A minibinder against a Nostoc TIR domain

The target was a toll/interleukin-1 receptor (TIR) domain-containing protein from Nostoc, possibly just one domain of the full protein. The site lay across a helical surface and the loops beside it.

Target sequence: MNEAIEVFLSYAREDEALLEELVKHLSILQRQKVIKTWYDRQVSAGAETNAEIDEHFNTARIILLLISADFLRSDDCYSTVERAMKRHKVGEARVIPVILRPVDYQGAVFTNLEPLPVDGKPVTQWTNLDAAFANVATGIRKVVEELASKNL

Starting binder sequence: MSAAERRALLRRAYEAAKRGDEDATLELFMLMHRFLQADNPGRPVSLLEVMEAIRAFKREEDQ

On the target, the helical part of the site ran from Leu72 and Arg73, through Cys77, Tyr78 and Val81, to Glu82, Met85, Lys86 and Lys89. The loop part took in Asp104 to Phe110, along with Asn112. The 63-residue binder faced it with its second and third helices. All structures and changes in binding described here were computed, and none was checked by experiment. Each variant was compared with the template, meaning the best design up to that point, which at first was the starting binder.

The first variant, p.Leu26Ile, was far less likely to bind, by the model. Leu26, on the binder's second helix, had rested against the target's Met85, Lys86 and Lys89, and isoleucine reached only Lys89. Binder Ser46 picked up target Arg73, but the contacts from binder Phe29 to Val81 and binder Arg55 to Gln106 disappeared. Isoleucine branches closer to the backbone than leucine, which probably spoiled the fit.

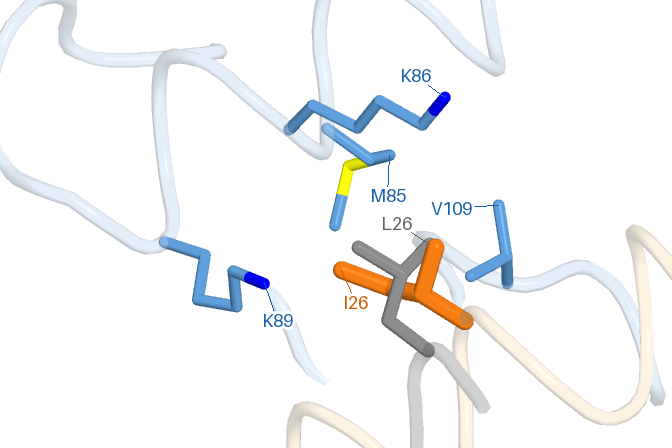
The p.Leu26Ile mutation beside target Met85, Lys86, Lys89 and Val109, with the old side chain gray, the new one orange and target residues blue. Dashes in these pictures mark polar contacts in a single prediction; the discussion ignores those that don't recur across predictions.

With p.Phe29Leu, the predicted likelihood of binding fell. Phe29, one turn further along the helix, had spanned the target's Tyr78, Val81, Glu82 and Val109, whereas leucine kept only Tyr78 and Val109. The binder's third helix also lost contact with Tyr78, Gly107 and Gln106 at positions 50, 51 and 55, respectively. The smaller side chain seemed unable to fill the space between the target's helix and loop.

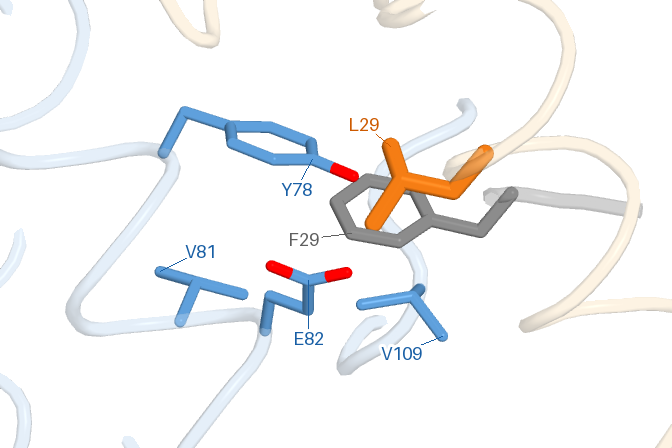
Binder p.Phe29Leu with target Tyr78, Val81, Glu82 and Val109.

On the third helix, p.Leu48Arg made the binder less likely to bind in the model. Leu48 had lain against the target's Leu72 and Arg73. Arginine stayed on Leu72 and formed a hydrogen bond with it, main chain to main chain, but lost Arg73. A charged side chain was probably a poor substitute on this nonpolar patch, particularly next to another arginine.

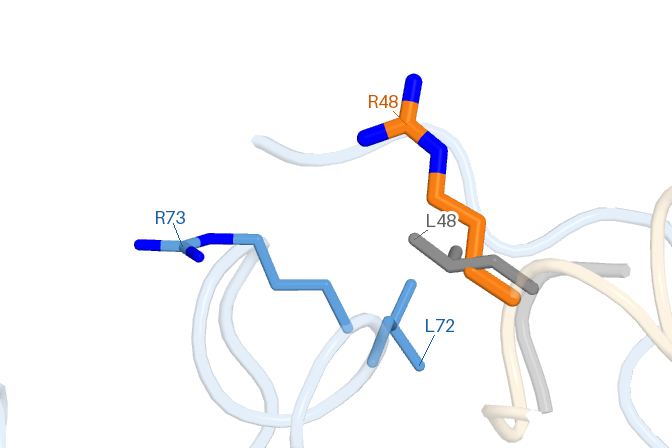
Binder p.Leu48Arg with target Leu72 and Arg73.

The model rated p.Phe29Tyr less likely to bind than the template. Tyrosine hydrogen-bonded to the backbone of target Gly107 and touched Ala108 and Val109, giving up Tyr78, Val81 and Glu82. Binder Ser46 gained Arg73, while Met51 lost Gly107 and Arg55 lost Gln106. The new bond to the loop apparently did not repay the lost packing on the helix.

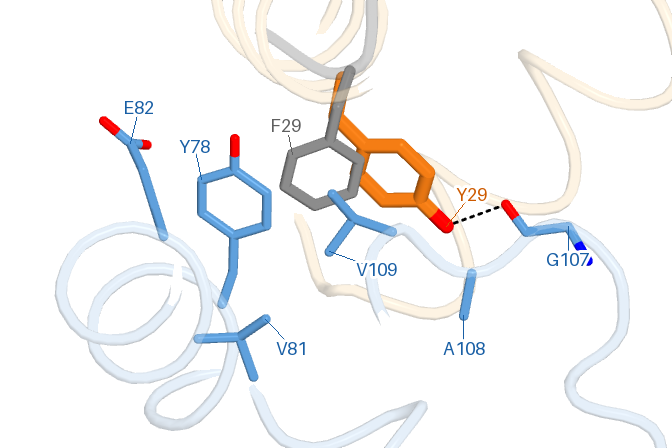
Binder p.Phe29Tyr with target Tyr78, Val81, Glu82 and Gly107 to Val109.

Next came p.Met30Lys, which the model judged much less likely to bind. Met30, on the binder's second helix, had lain along the target's Glu82 and Lys86. The variant could not be placed reliably on the target, so there were no new contacts to interpret. Lysine might have paired with Glu82, but it would also have brought a positive charge close to Lys86.

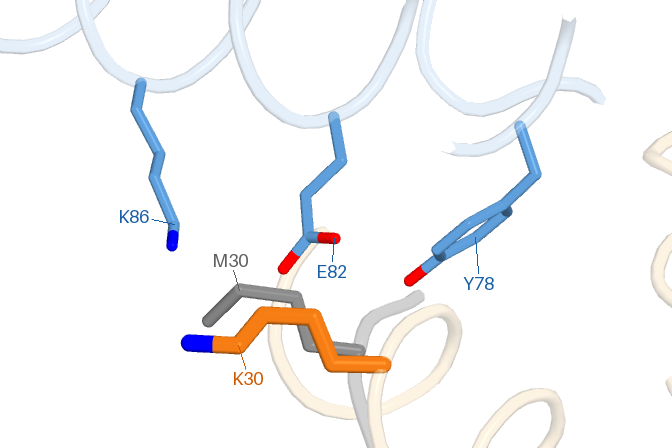
Binder p.Met30Lys with target Tyr78, Glu82 and Lys86.

For p.Leu26Val, the computed chance of binding dropped sharply. The leucine's contacts with target Met85, Lys86 and Lys89 could not be compared with anything, because the modelled complex was too uncertain. Valine shares isoleucine's early branch and is shorter still, so it plausibly could not cover this surface.

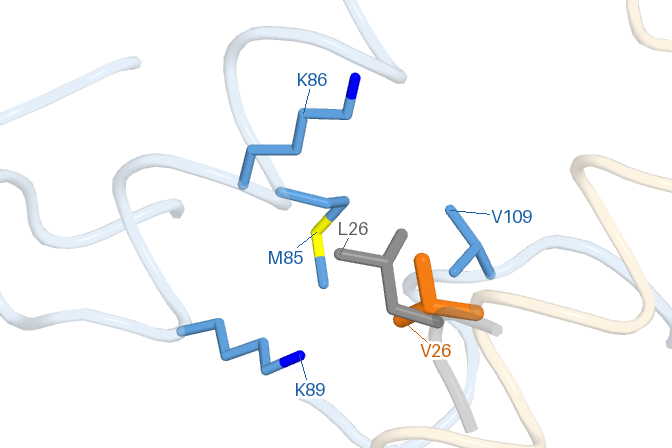
Binder p.Leu26Val with target Met85, Lys86, Lys89 and Val109.

The p.Arg55Asn variant was more likely to bind, by the model, and became the template. Arg55, on the binder's third helix, had formed a salt bridge with target Asp104 and leaned on Gln106 and Gly107. Asparagine gave up the salt bridge, kept touching Gln106 and hydrogen-bonded to its backbone, while binder Met51 lost Leu72. A short amide fastened to the loop's main chain may have been worth more than a flexible charge pair, which water readily competes with.

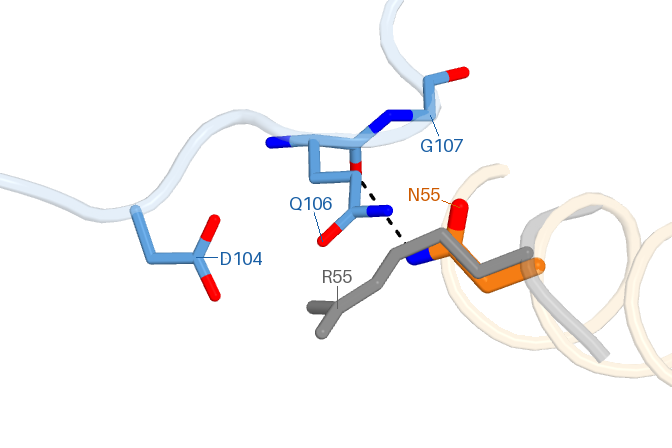
Binder p.Arg55Asn with target Asp104, Gln106 and Gly107.

On this template, p.Asp23Ser lowered the predicted likelihood of binding. Asp23, on the binder's second helix, sat against target Lys89, with which it had formed a salt bridge in the starting design. Serine hardly reached the lysine. Although binder Leu48 gained a main-chain hydrogen bond with Leu72 and Met51 regained that residue, the negative charge near Lys89 seemed to matter more.

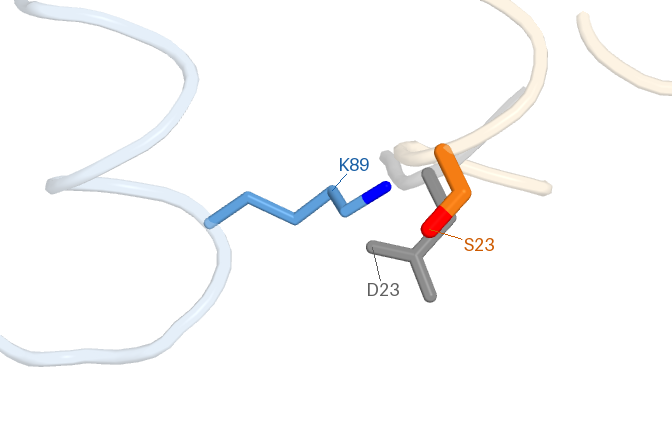
Binder p.Asp23Ser with target Lys89.

The mutation p.Leu26Phe left the binder far less likely to bind, according to the model. Phenylalanine kept the leucine's contacts with target Met85, Lys86 and Lys89 and added Val109, so the contacts alone did not explain the drop. The rigid ring may have been an awkward shape for the space.

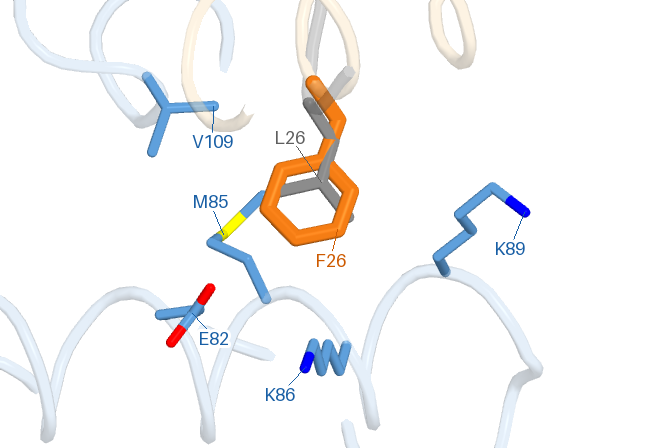
Binder p.Leu26Phe with target Glu82, Met85, Lys86, Lys89 and Val109.

A large fall in the modelled likelihood of binding followed p.Leu48Glu. Glutamate still touched the target's Leu72 and Arg73 and added a main-chain hydrogen bond with Leu72, while binder Leu47 gained Phe110 and Met51 regained Leu72. No salt bridge with Arg73 appeared, however. Since both charges had now fared worse than leucine, the likely cost was partly burying a charged group where nonpolar packing was preferred.

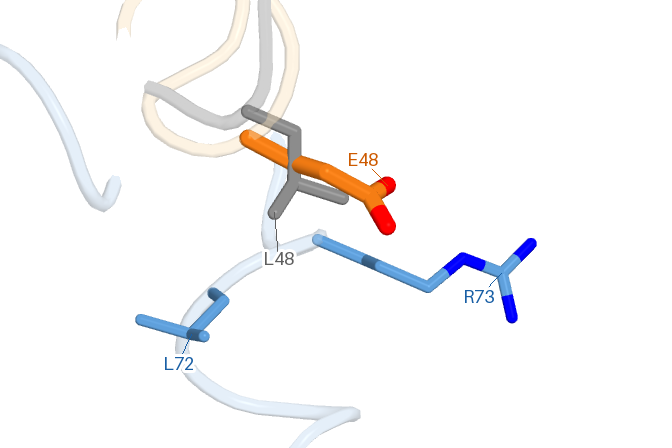
Binder p.Leu48Glu with target Leu72 and Arg73.

Tried on the Asn55 template, p.Phe29Tyr was predicted to be less likely to bind. Here Phe29 touched target Tyr78, Val81 and Val109, and tyrosine lost Val81 without making a hydrogen bond. New contacts arose elsewhere, from binder Pro44, Ser46 and Leu47 to target Asp75, Arg73 and Leu72, respectively. The hydroxyl seemed to keep the ring from settling against Val81.

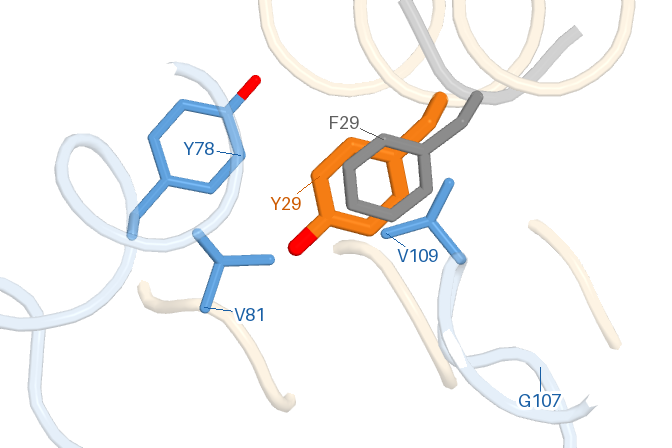
Binder p.Phe29Tyr with target Tyr78, Val81, Gly107 and Val109.

By the model, p.Leu26Trp was much less likely to bind. Tryptophan retained target Met85 and Lys86 and reached Glu82 and Val109, but left Lys89. Binder Met51 regained Leu72, while the nearer Phe29 and Met30 lost Val81 and Lys86, respectively. The bulky ring appeared to make its contacts at its neighbours' expense.

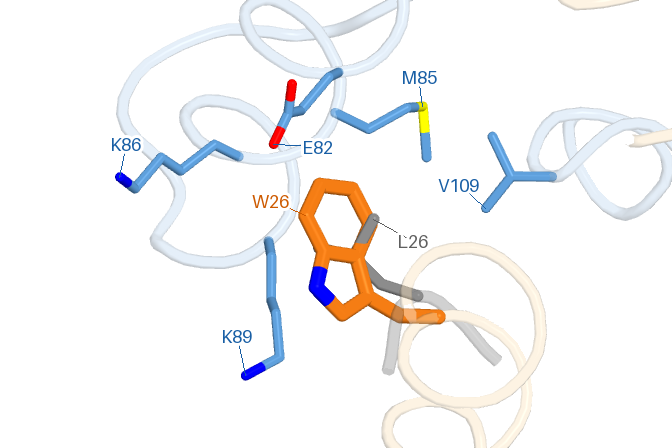
Binder p.Leu26Trp with target Glu82, Met85, Lys86, Lys89 and Val109.

The same substitution a turn away, p.Met30Trp, greatly reduced the computed likelihood of binding. Tryptophan touched target Glu82 and Lys86 just as methionine had, but binder Phe29 lost Val81 and Asn55 lost its packing against Gln106. Meanwhile binder Pro44, Ser46 and Leu47 met Asp75, Arg73 and Phe71, suggesting that the whole binder had shifted. Taken with the lysine result, this pointed to a preference for a slim, uncharged side chain.

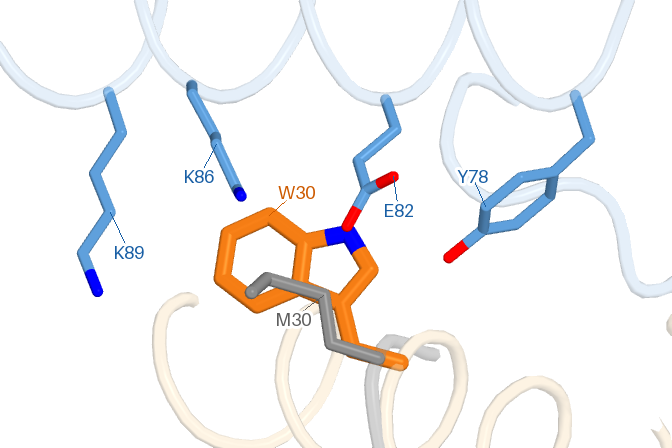
Binder p.Met30Trp with target Tyr78, Glu82, Lys86 and Lys89.

With p.Leu47Met, the binder became more likely to bind in the model. Leu47, on the third helix, had been touching the target's Cys77 and Tyr78. Methionine kept both and extended to Val81 and Ala108, and binder Met51 returned to Leu72. The longer, unbranched side chain probably filled a nonpolar recess between the target's helix and loop. The template now carried both Met47 and Asn55.

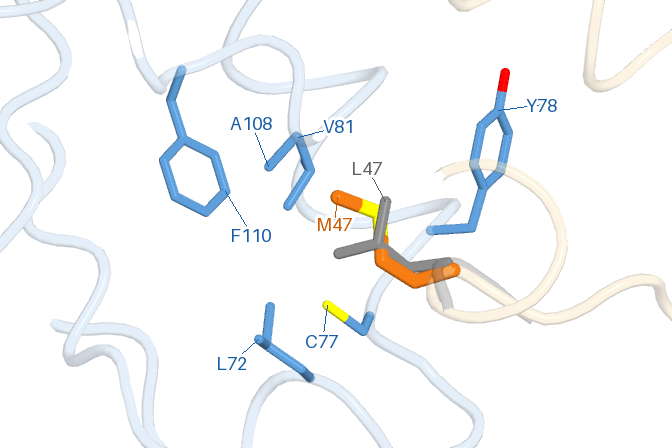
Binder p.Leu47Met with target Leu72, Cys77, Tyr78, Val81, Ala108 and Phe110.

The p.Asn55Phe variant came out of the model less likely to bind. In this template, Asn55 hydrogen-bonded to the backbone of both Gln106 and Gly107 on the target. Phenylalanine still touched Gln106, but its ring could not make those bonds, supporting the idea that the amide was what suited this loop.

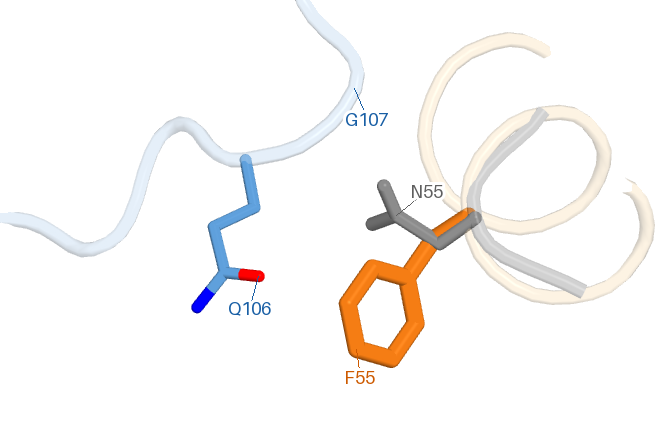
Binder p.Asn55Phe with target Gln106 and Gly107.

Predicted binding was far less likely after p.Met51Tyr. Met51, on the binder's third helix, had fitted among the target's Leu72, Tyr105, Gly107 and Ala108. The tyrosine variant yielded no trustworthy arrangement of the complex, so any explanation was tentative. A stiff ring may not have fitted where a flexible methionine could bend along the loop.

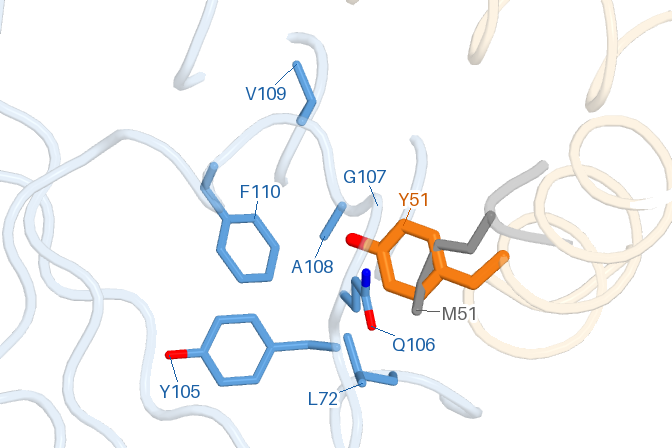
Binder p.Met51Tyr with target Leu72 and the loop from Tyr105 to Phe110.

On the template with Met47 and Asn55, p.Phe29Tyr was less likely to bind, by the model. Tyrosine lay against target Gly107, Ala108 and Val109 and hydrogen-bonded to the backbone of that stretch, but abandoned Tyr78 and Val81. Losing Val81 was common to every replacement of Phe29, which suggested that this packing counted for more than polar bonds to the loop.

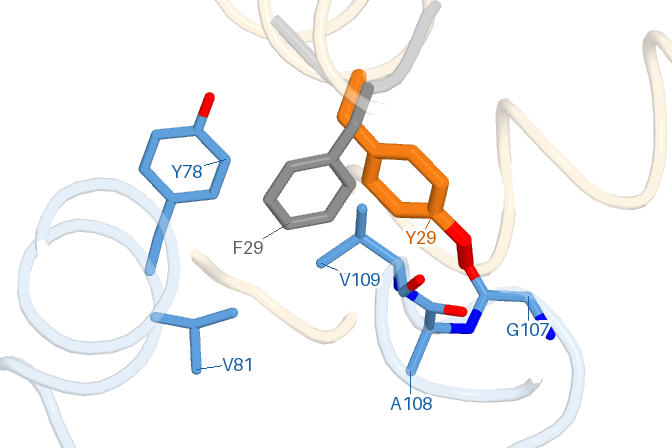
Binder p.Phe29Tyr with target Tyr78, Val81, Gly107, Ala108 and Val109.

The model also tested p.Leu26Phe on this template and found it less likely to bind, though the penalty was smaller than before. The ring again added target Val109 to Met85, Lys86 and Lys89. This time binder Met30 lost Glu82 and Lys86, and Met47 lost Val81, consistent with an oversized residue holding its neighbours off the target.

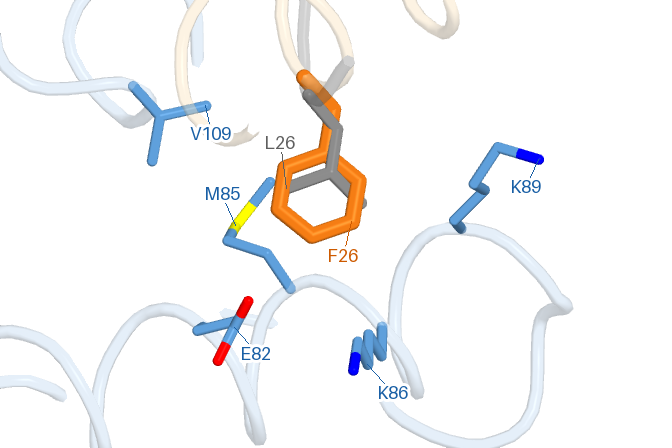
Binder p.Leu26Phe with target Glu82, Met85, Lys86, Lys89 and Val109.

The best design overall carried p.Leu47Met and p.Arg55Asn. By the model it was far more likely to bind than the starting binder, and its interface was predicted with confidence.

Final binder sequence: MSAAERRALLRRAYEAAKRGDEDATLELFMLMHRFLQADNPGRPVSMLEVMEAINAFKREEDQ

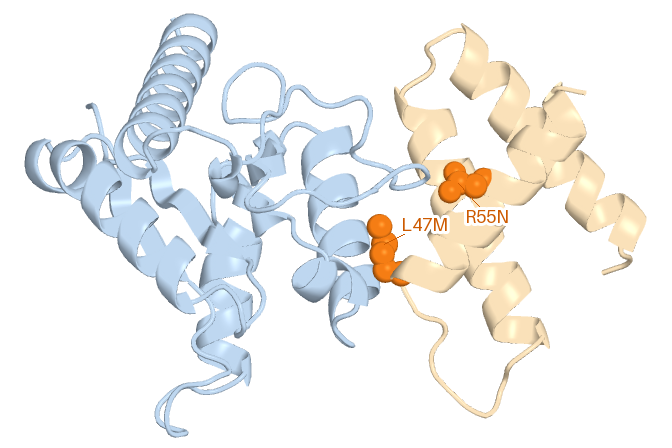
The final complex, with the target pale blue, the binder pale orange and the changed side chains, Met47 and Asn55, as orange spheres.

For this target, the predictions favored a closely fitted, mostly nonpolar face with polar residues at its ends. On the binder's second helix, that meant leucine at 26 against target Met85, Lys86 and Lys89, phenylalanine at 29 against Tyr78, Val81 and Val109, and methionine at 30 along Glu82 and Lys86, with aspartate at 23 beside Lys89. On the third helix, they favored methionine at 47 reaching Val81 and Ala108, leucine at 48 on Leu72 and Arg73, a flexible methionine at 51 along the loop, and asparagine at 55 bonding to the backbone of Gln106 and Gly107. Binder His33 and Val50 also touched Tyr78 but were never varied.

The predictions disfavored early-branching or aromatic side chains at 26, leucine or tyrosine at 29, lysine or tryptophan at 30, either charge at 48, aromatic rings at 51 and 55, and trading the acid at 23 for serine. Extra contacts alone were a poor guide. In the model, they paid off when a side chain suited the local shape and chemistry and left the main packing around it in place.